# A nanobody interface with a Bacillus DUF3168 domain-containing protein

The starting design is a 113-residue nanobody (VHH) that sits against a largely helical surface of its target, a DUF3168 domain-containing protein from Bacillus. All structures and outcomes here come from computation, and real binding may differ.

Target sequence: MKKLIQGVHEMLIDCVGTPLNIDVFYREADEENIKLPYLVYNSQSDSSLYKYKEDFTFTVELWGIDEHYGLLDEATDRIKKCINDNILHDCCSPLLVSSRFVSRMDVPVEDQRLRSKEVRFRVSYYE

Starting nanobody: QVQLQESGGGLVQAGGSLRLSCAASGNISSFIAVGWYRQAPGKEREFVAAIYSTGMTDYADSVKGRFTISRDNAKNTVYLQMNSLKPEDTAVYYCASGGGRYWGQGTQVTVSS

Here is the predicted structure of the unmutated complex.
């Protein structure tokens, strides 16, 4: 579990954070020093139908203002590309890891100045 | 601790070519990605290209078709082949890895018209 979160964190930084200059946070952003745009993500363990397999759903929230609209779309595309190319497969050796993109959506926000996108992907590992 | 060192920069005429190298002191194949970034005077650092652990590559739109990133795991080195260079490509080029933890010192590329 620790290795998986560390691998996902590094992937999000390498695929999105560093290339696009977007701050990446696990679970919650630092509200006192937060700047837009930023990315925050969380994980949820899912029940598996197979006793030797474990599934995790990751939910990524991207936040910005109207001028970041295109940048947040690019961030989503980068996440999809990295996940579908399975770049996490070695993150937790000797355990095998696979990943797949699940969904992307624009998230309605009451403050019309803000833009939010949600990305979900699934990571499975086998014992 | 991983150290990254760029080389291969220099002065070249527009339309010319250069090949940049990023040599690592540690096992470069253990990184999720190795990327090239560039920064011109007075501008923000921008993404150029990346190569991922699976061999997947990605390029900024401004360099697609002209630049090629590649990796040689035996030499522990990532390359950036830059063809059809333009004055707008003038910048200090940096390689980076390890989720942004490791950066090279940079190599200057100057493209004269």

Numbering is sequential along each chain and follows no antibody scheme. In CDR1, Ile32 packs against the target's Gly7, Glu10, Met11 and Ile87. In CDR2, Tyr52 rests on target Cys15, Cys82 and Ile87, while Asp58 forms a salt bridge with target Arg78. In CDR3, Arg101 pairs with target Glu10. Framework residues Tyr37, Phe47 and Trp103 together cover the target's Thr18 and Pro19.

Each round applies nanobody mutations to the parent sequence, the best design up to that point.

## CDR1 and CDR3 beside the target's Glu10 and Asp14

Round 1 puts serine in place of Ala33, giving a binder predicted to be on par with the parent sequence. Alanine packs against target Asp14, and serine keeps that contact while adding a hydrogen bond. The bond may only repay the cost of taking water away from both groups. Alanine stays.

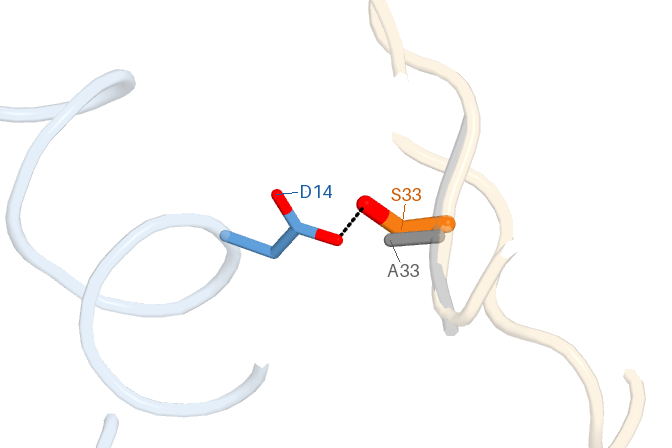
Serine in place of Ala33 beside Asp14, with the old side chain gray, the new one orange and target residues blue. In every panel, a dashed line is a polar contact in that particular model; the discussion ignores those that don't recur across predictions.

In round 2, arginine in place of Gly98 is expected to make the nanobody bind far worse. The glycine only grazes target Asp14, and the variant has no reliable pose. Although the charges are complementary, there may be no room for a long side chain. The mutation is dropped.

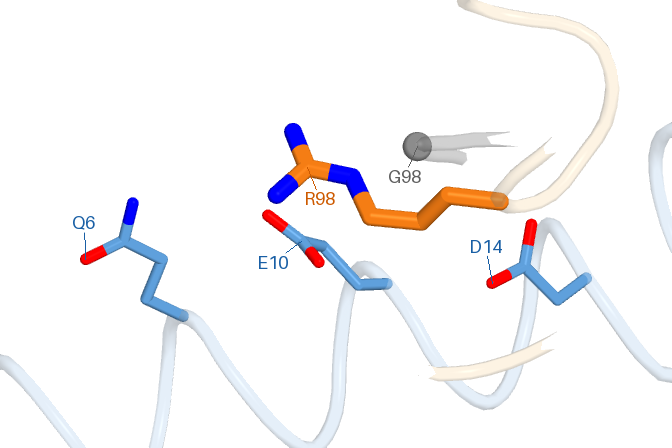
Arginine in place of Gly98, overlaid on the parent's pose near target Gln6, Glu10 and Asp14.

Round 3 examines proline in place of Ile32 with serine in place of Arg101, and the result is a large predicted loss. The pair replaces both a central packing residue and the partner of target Glu10, and no dependable pose emerges. Their effects cannot be separated, and neither is kept.

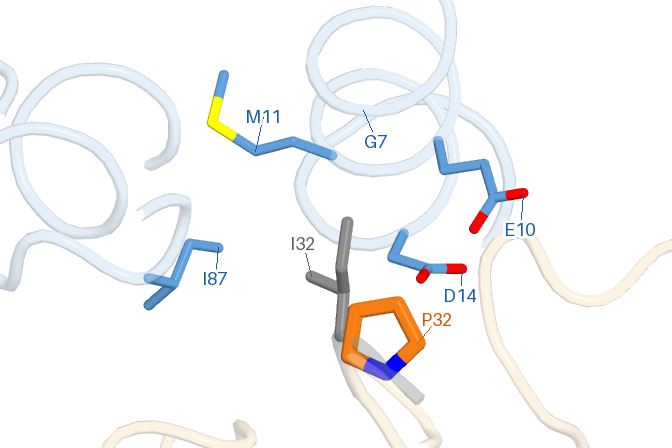
Proline in place of Ile32, overlaid on the parent's pose among target Gly7, Glu10, Met11, Asp14 and Ile87.

Arginine in place of Gly100, in round 4, is predicted to hinder binding. The glycine lightly brushes target Ile13, Asp14 and Thr18, whereas the variant's placement is uncertain. The loop may need glycine's small size or backbone freedom, and the parent sequence stands.

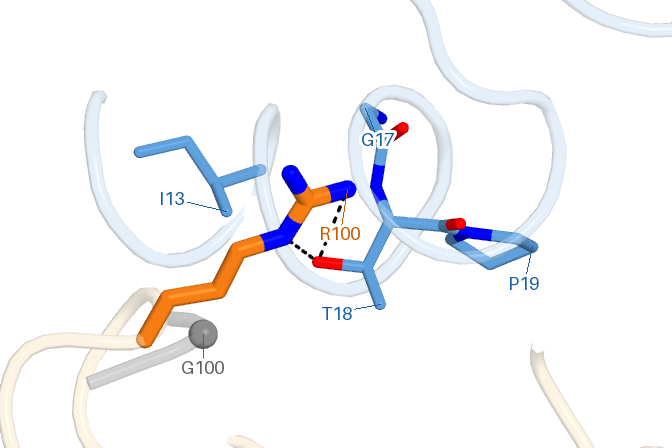
Arginine in place of Gly100 near target Ile13, Gly17, Thr18 and Pro19.

## The hydrophobic patch and its charged rim

Round 5 combines asparagine in place of Ile32, asparagine in place of Thr54 and lysine in place of Asp58, and modelled binding deteriorates sharply. No convincing pose is found. The set makes a hydrophobic contact polar, alters a hydrogen-bond partner of target Asp85 and puts a positive charge opposite target Arg78. Any of these could be responsible, and all are discarded.

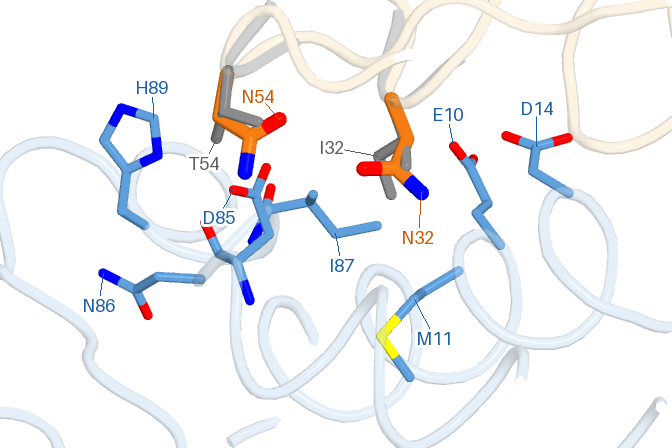
Asparagines in place of Ile32 and Thr54, overlaid on the parent's pose near target Met11, Asp85 and Ile87.

With glutamate in place of Arg101, round 6 gives what is predicted to be a much poorer binder. The residue that paired with target Glu10 now shares its charge, and the pose becomes unreliable. Repulsion plausibly adds to the cost of removing arginine, which is retained.

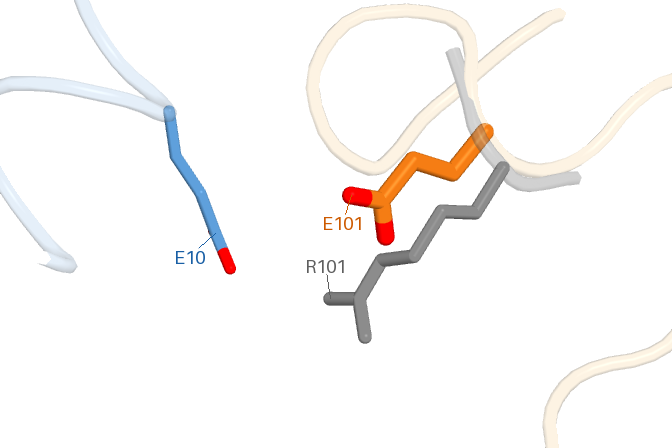
Glutamate in place of Arg101, overlaid on the parent's pose beside target Glu10.

In round 7, lysine in place of Tyr52 makes the nanobody bind far worse in the prediction. Tyrosine covers target Cys15, Cys82 and Ile87, while the variant has no well-defined placement. A flexible, charged chain is probably a poor substitute for a ring on this nonpolar patch. Tyrosine stays.

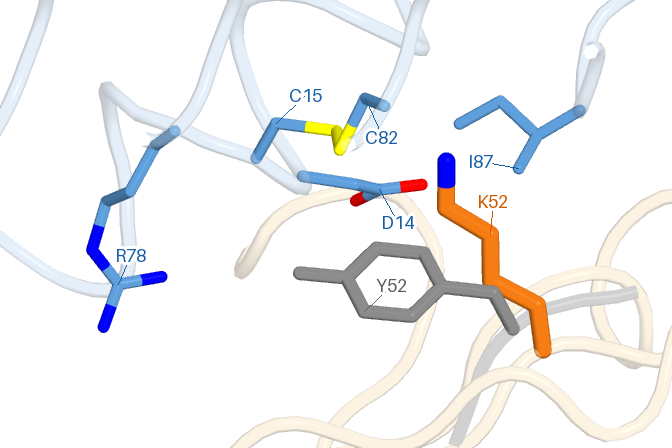
Lysine in place of Tyr52, overlaid on the parent's pose near target Cys15, Cys82 and Ile87.

## The loops over the target's Glu10 to Cys15 stretch

Round 8 tests histidine in place of Gly99, and the result is a computed gain over the parent sequence. Glycine offers only a backbone hydrogen bond to target Asp14. Histidine keeps it, adds hydrogen bonds to target Glu10 and Asp14, and packs against both and Ile13. Meanwhile, the nanobody's Ile32 shifts from target Gly7 to Asp14, and its Ser53 loses a hydrogen bond to the backbone of target Ile87. Filling the space at position 99 seems to outweigh these losses, and the variant becomes the parent sequence.

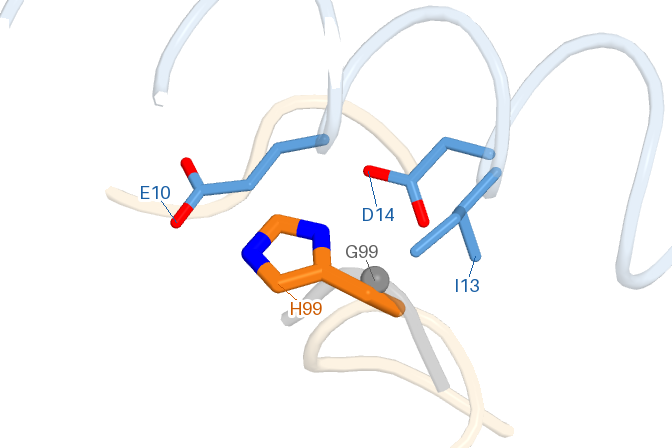
Histidine in place of Gly99 beside target Glu10, Ile13 and Asp14.

Tryptophan in place of Tyr52 with serine in place of Thr54, in round 9, is expected to hinder binding severely. No trustworthy pose results. The larger ring may crowd the target's cysteines, or threonine's methyl group may be missed near target Asp85 and Ile87. Neither mutation is isolated or carried forward.

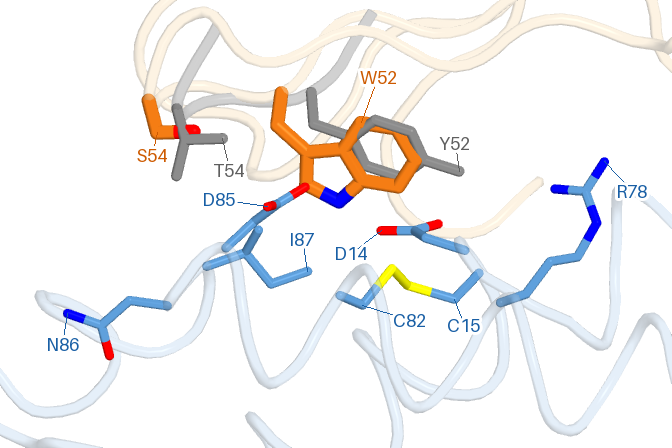
Tryptophan in place of Tyr52 and serine in place of Thr54 near target Cys15, Cys82, Asp85 and Ile87.

Round 10 places leucine in place of Ile32, and predicted binding improves. In the parent sequence, isoleucine touches target Glu10, Met11 and Asp14. Leucine trades Glu10 for Ile87, so its more distant branch point apparently helps it span two hydrophobic side chains. Leucine joins the parent sequence.

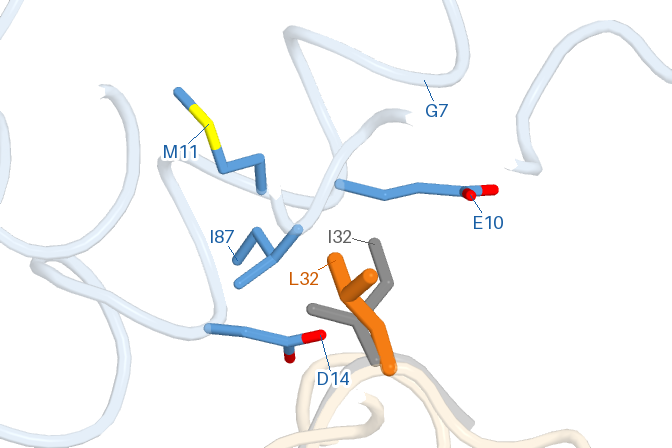
Leucine in place of Ile32 among target Gly7, Glu10, Met11, Asp14 and Ile87.

Tyrosine in place of His99, in round 11, yields a far poorer binder by prediction. Tyrosine keeps the backbone bond to target Asp14 and packs on Glu10 and Ile13, but lacks histidine's side-chain hydrogen bonds. The nanobody's Leu32 also slips off target Asp14 and Ile87 toward Glu10, suggesting that the larger ring disturbs neighboring packing. Histidine stays.

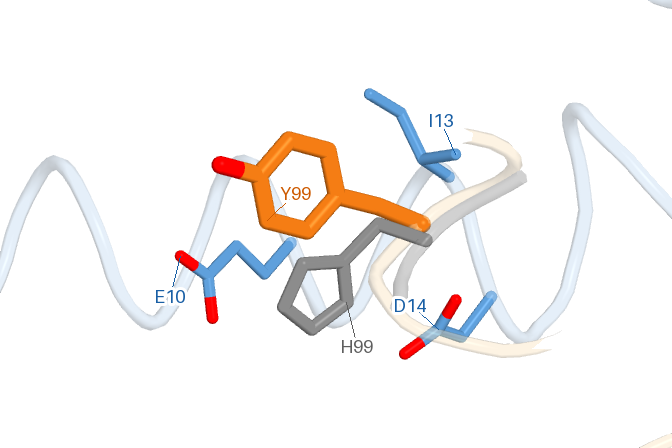
Tyrosine in place of His99 beside target Glu10, Ile13 and Asp14.

## CDR2 and CDR3 across the two target surfaces

In round 12, leucine in place of Tyr52 is expected to make binding much worse. The variant cannot be placed with confidence, so hydrophobicity alone seems insufficient to cover target Cys15, Cys82 and Ile87. A flat ring probably matters, and the mutation is dropped.

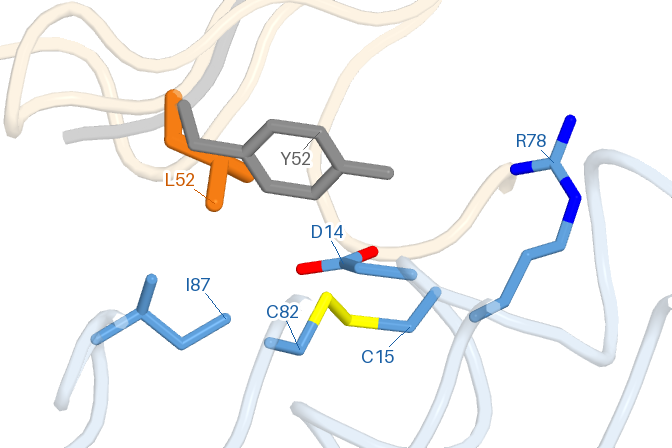
Leucine in place of Tyr52, overlaid on the parent's pose near target Cys15, Cys82 and Ile87.

Round 13 pairs serine in place of Ala33 with phenylalanine in place of Tyr52, and the result is a predicted gain. Serine again hydrogen-bonds to target Asp14. Phenylalanine keeps tyrosine's contacts and also reaches Asp14, although hydrogen bonds from Thr54 to target Asp85 and from His99 to target Glu10 disappear. Serine's neutrality in round 1 hints that phenylalanine contributes, but that was a different background. Both are carried forward.

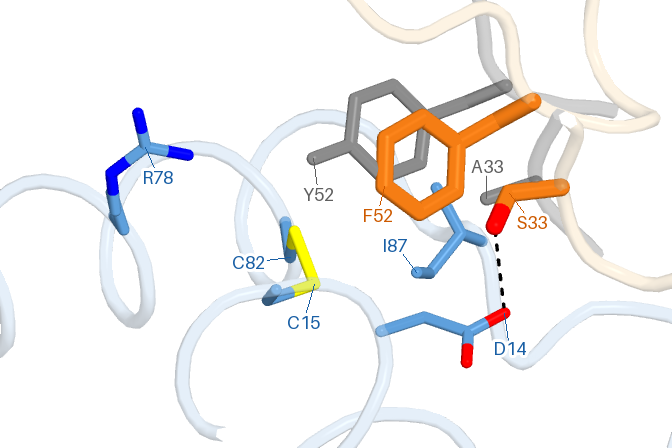
Phenylalanine in place of Tyr52 and serine in place of Ala33 near target Asp14, Cys15, Cys82 and Ile87.

Glycine in place of Arg101, in round 14, strongly hinders modelled binding, and the pose is left uncertain. Arg101 has no persistent target contact by this stage, so contacts do not explain the loss. It may support the loop's shape or attract the acidic surface from a distance. Arginine is kept.

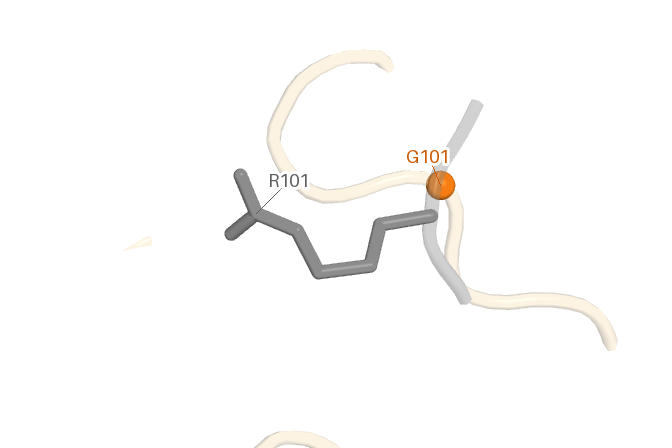
Glycine in place of Arg101, overlaid on the parent's pose, with no target residue close enough to draw.

Round 15 introduces arginine in place of Ser53, glutamate in place of Thr57 and alanine in place of His99, and computed binding improves. Arg53 forms a salt bridge with target Asp90, where serine had no lasting contact. Glu57 only grazes target Lys81, losing threonine's backbone hydrogen bond, and the nanobody's Asp58 loses a salt bridge to the same lysine. Ala99 still packs on target Glu10 and Ile13 but gives up histidine's contacts with Asp14. The new salt bridge may offset these losses, though no single mutation can be credited. All three enter the parent sequence.

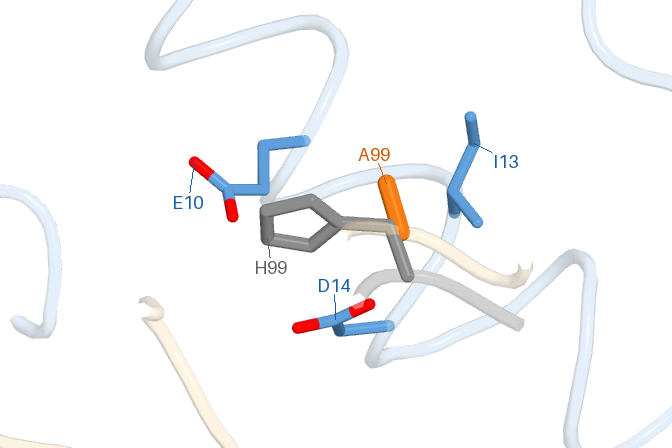
Alanine in place of His99 beside target Glu10, Ile13 and Asp14.

With histidine in place of Gly100, round 16 gives a binder predicted to be much poorer. Glycine's light touch on target Ile13 and Thr18 gives way to no consistent contact, although Ala99 gains a backbone hydrogen bond to target Asp14. As in round 4, the loop may depend on glycine, which is retained.

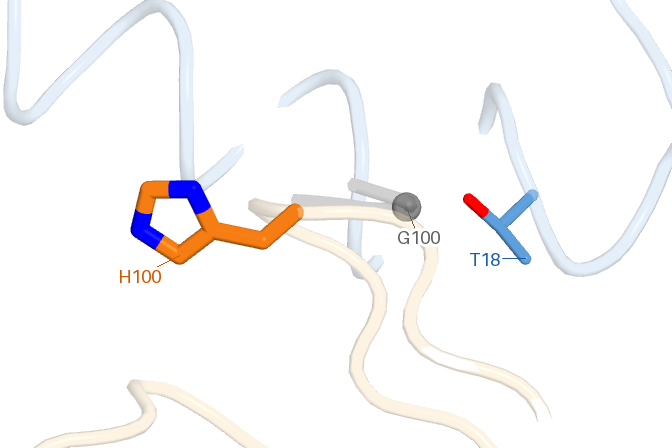
Histidine in place of Gly100 near target Thr18.

## The assembled interface

The best design is that of round 15, carrying Leu32, Ser33, Phe52, Arg53, Glu57 and Ala99. Its interface is modelled with confidence, and it is predicted to bind far better than the starting design.

Final nanobody: QVQLQESGGGLVQAGGSLRLSCAASGNISSFLSVGWYRQAPGKEREFVAAIFRTGMEDYADSVKGRFTISRDNAKNTVYLQMNSLKPEDTAVYYCASGAGRYWGQGTQVTVSS

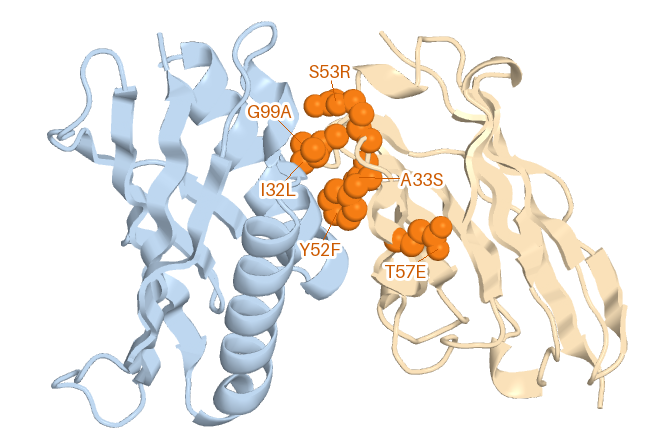
The final complex, with the target pale blue, the nanobody pale orange and side chains that differ from the start as orange spheres.

The predictions favor a hydrophobic center, with leucine at nanobody position 32 against target Met11 and Ile87, and a phenylalanine-sized ring at 52 against target Cys15 and Ile87. Thr54 and Met56 extend this packing, while the framework aromatics, which were never varied, cover target Thr18 and Pro19. Around the center, the favored design pairs Ser33 with target Asp14, Arg53 with target Asp90 and Asp58 with target Arg78, though none of these is shown to help alone.

In CDR3, the predictions favor glycine at 98 and 100, arginine at 101, and a modest side chain such as histidine or alanine at 99 against target Glu10 and Ile13. They argue against bulky replacements for those two glycines, tyrosine at 99, lysine or leucine at 52, and removing Arg101 even when it appears to touch nothing on the target.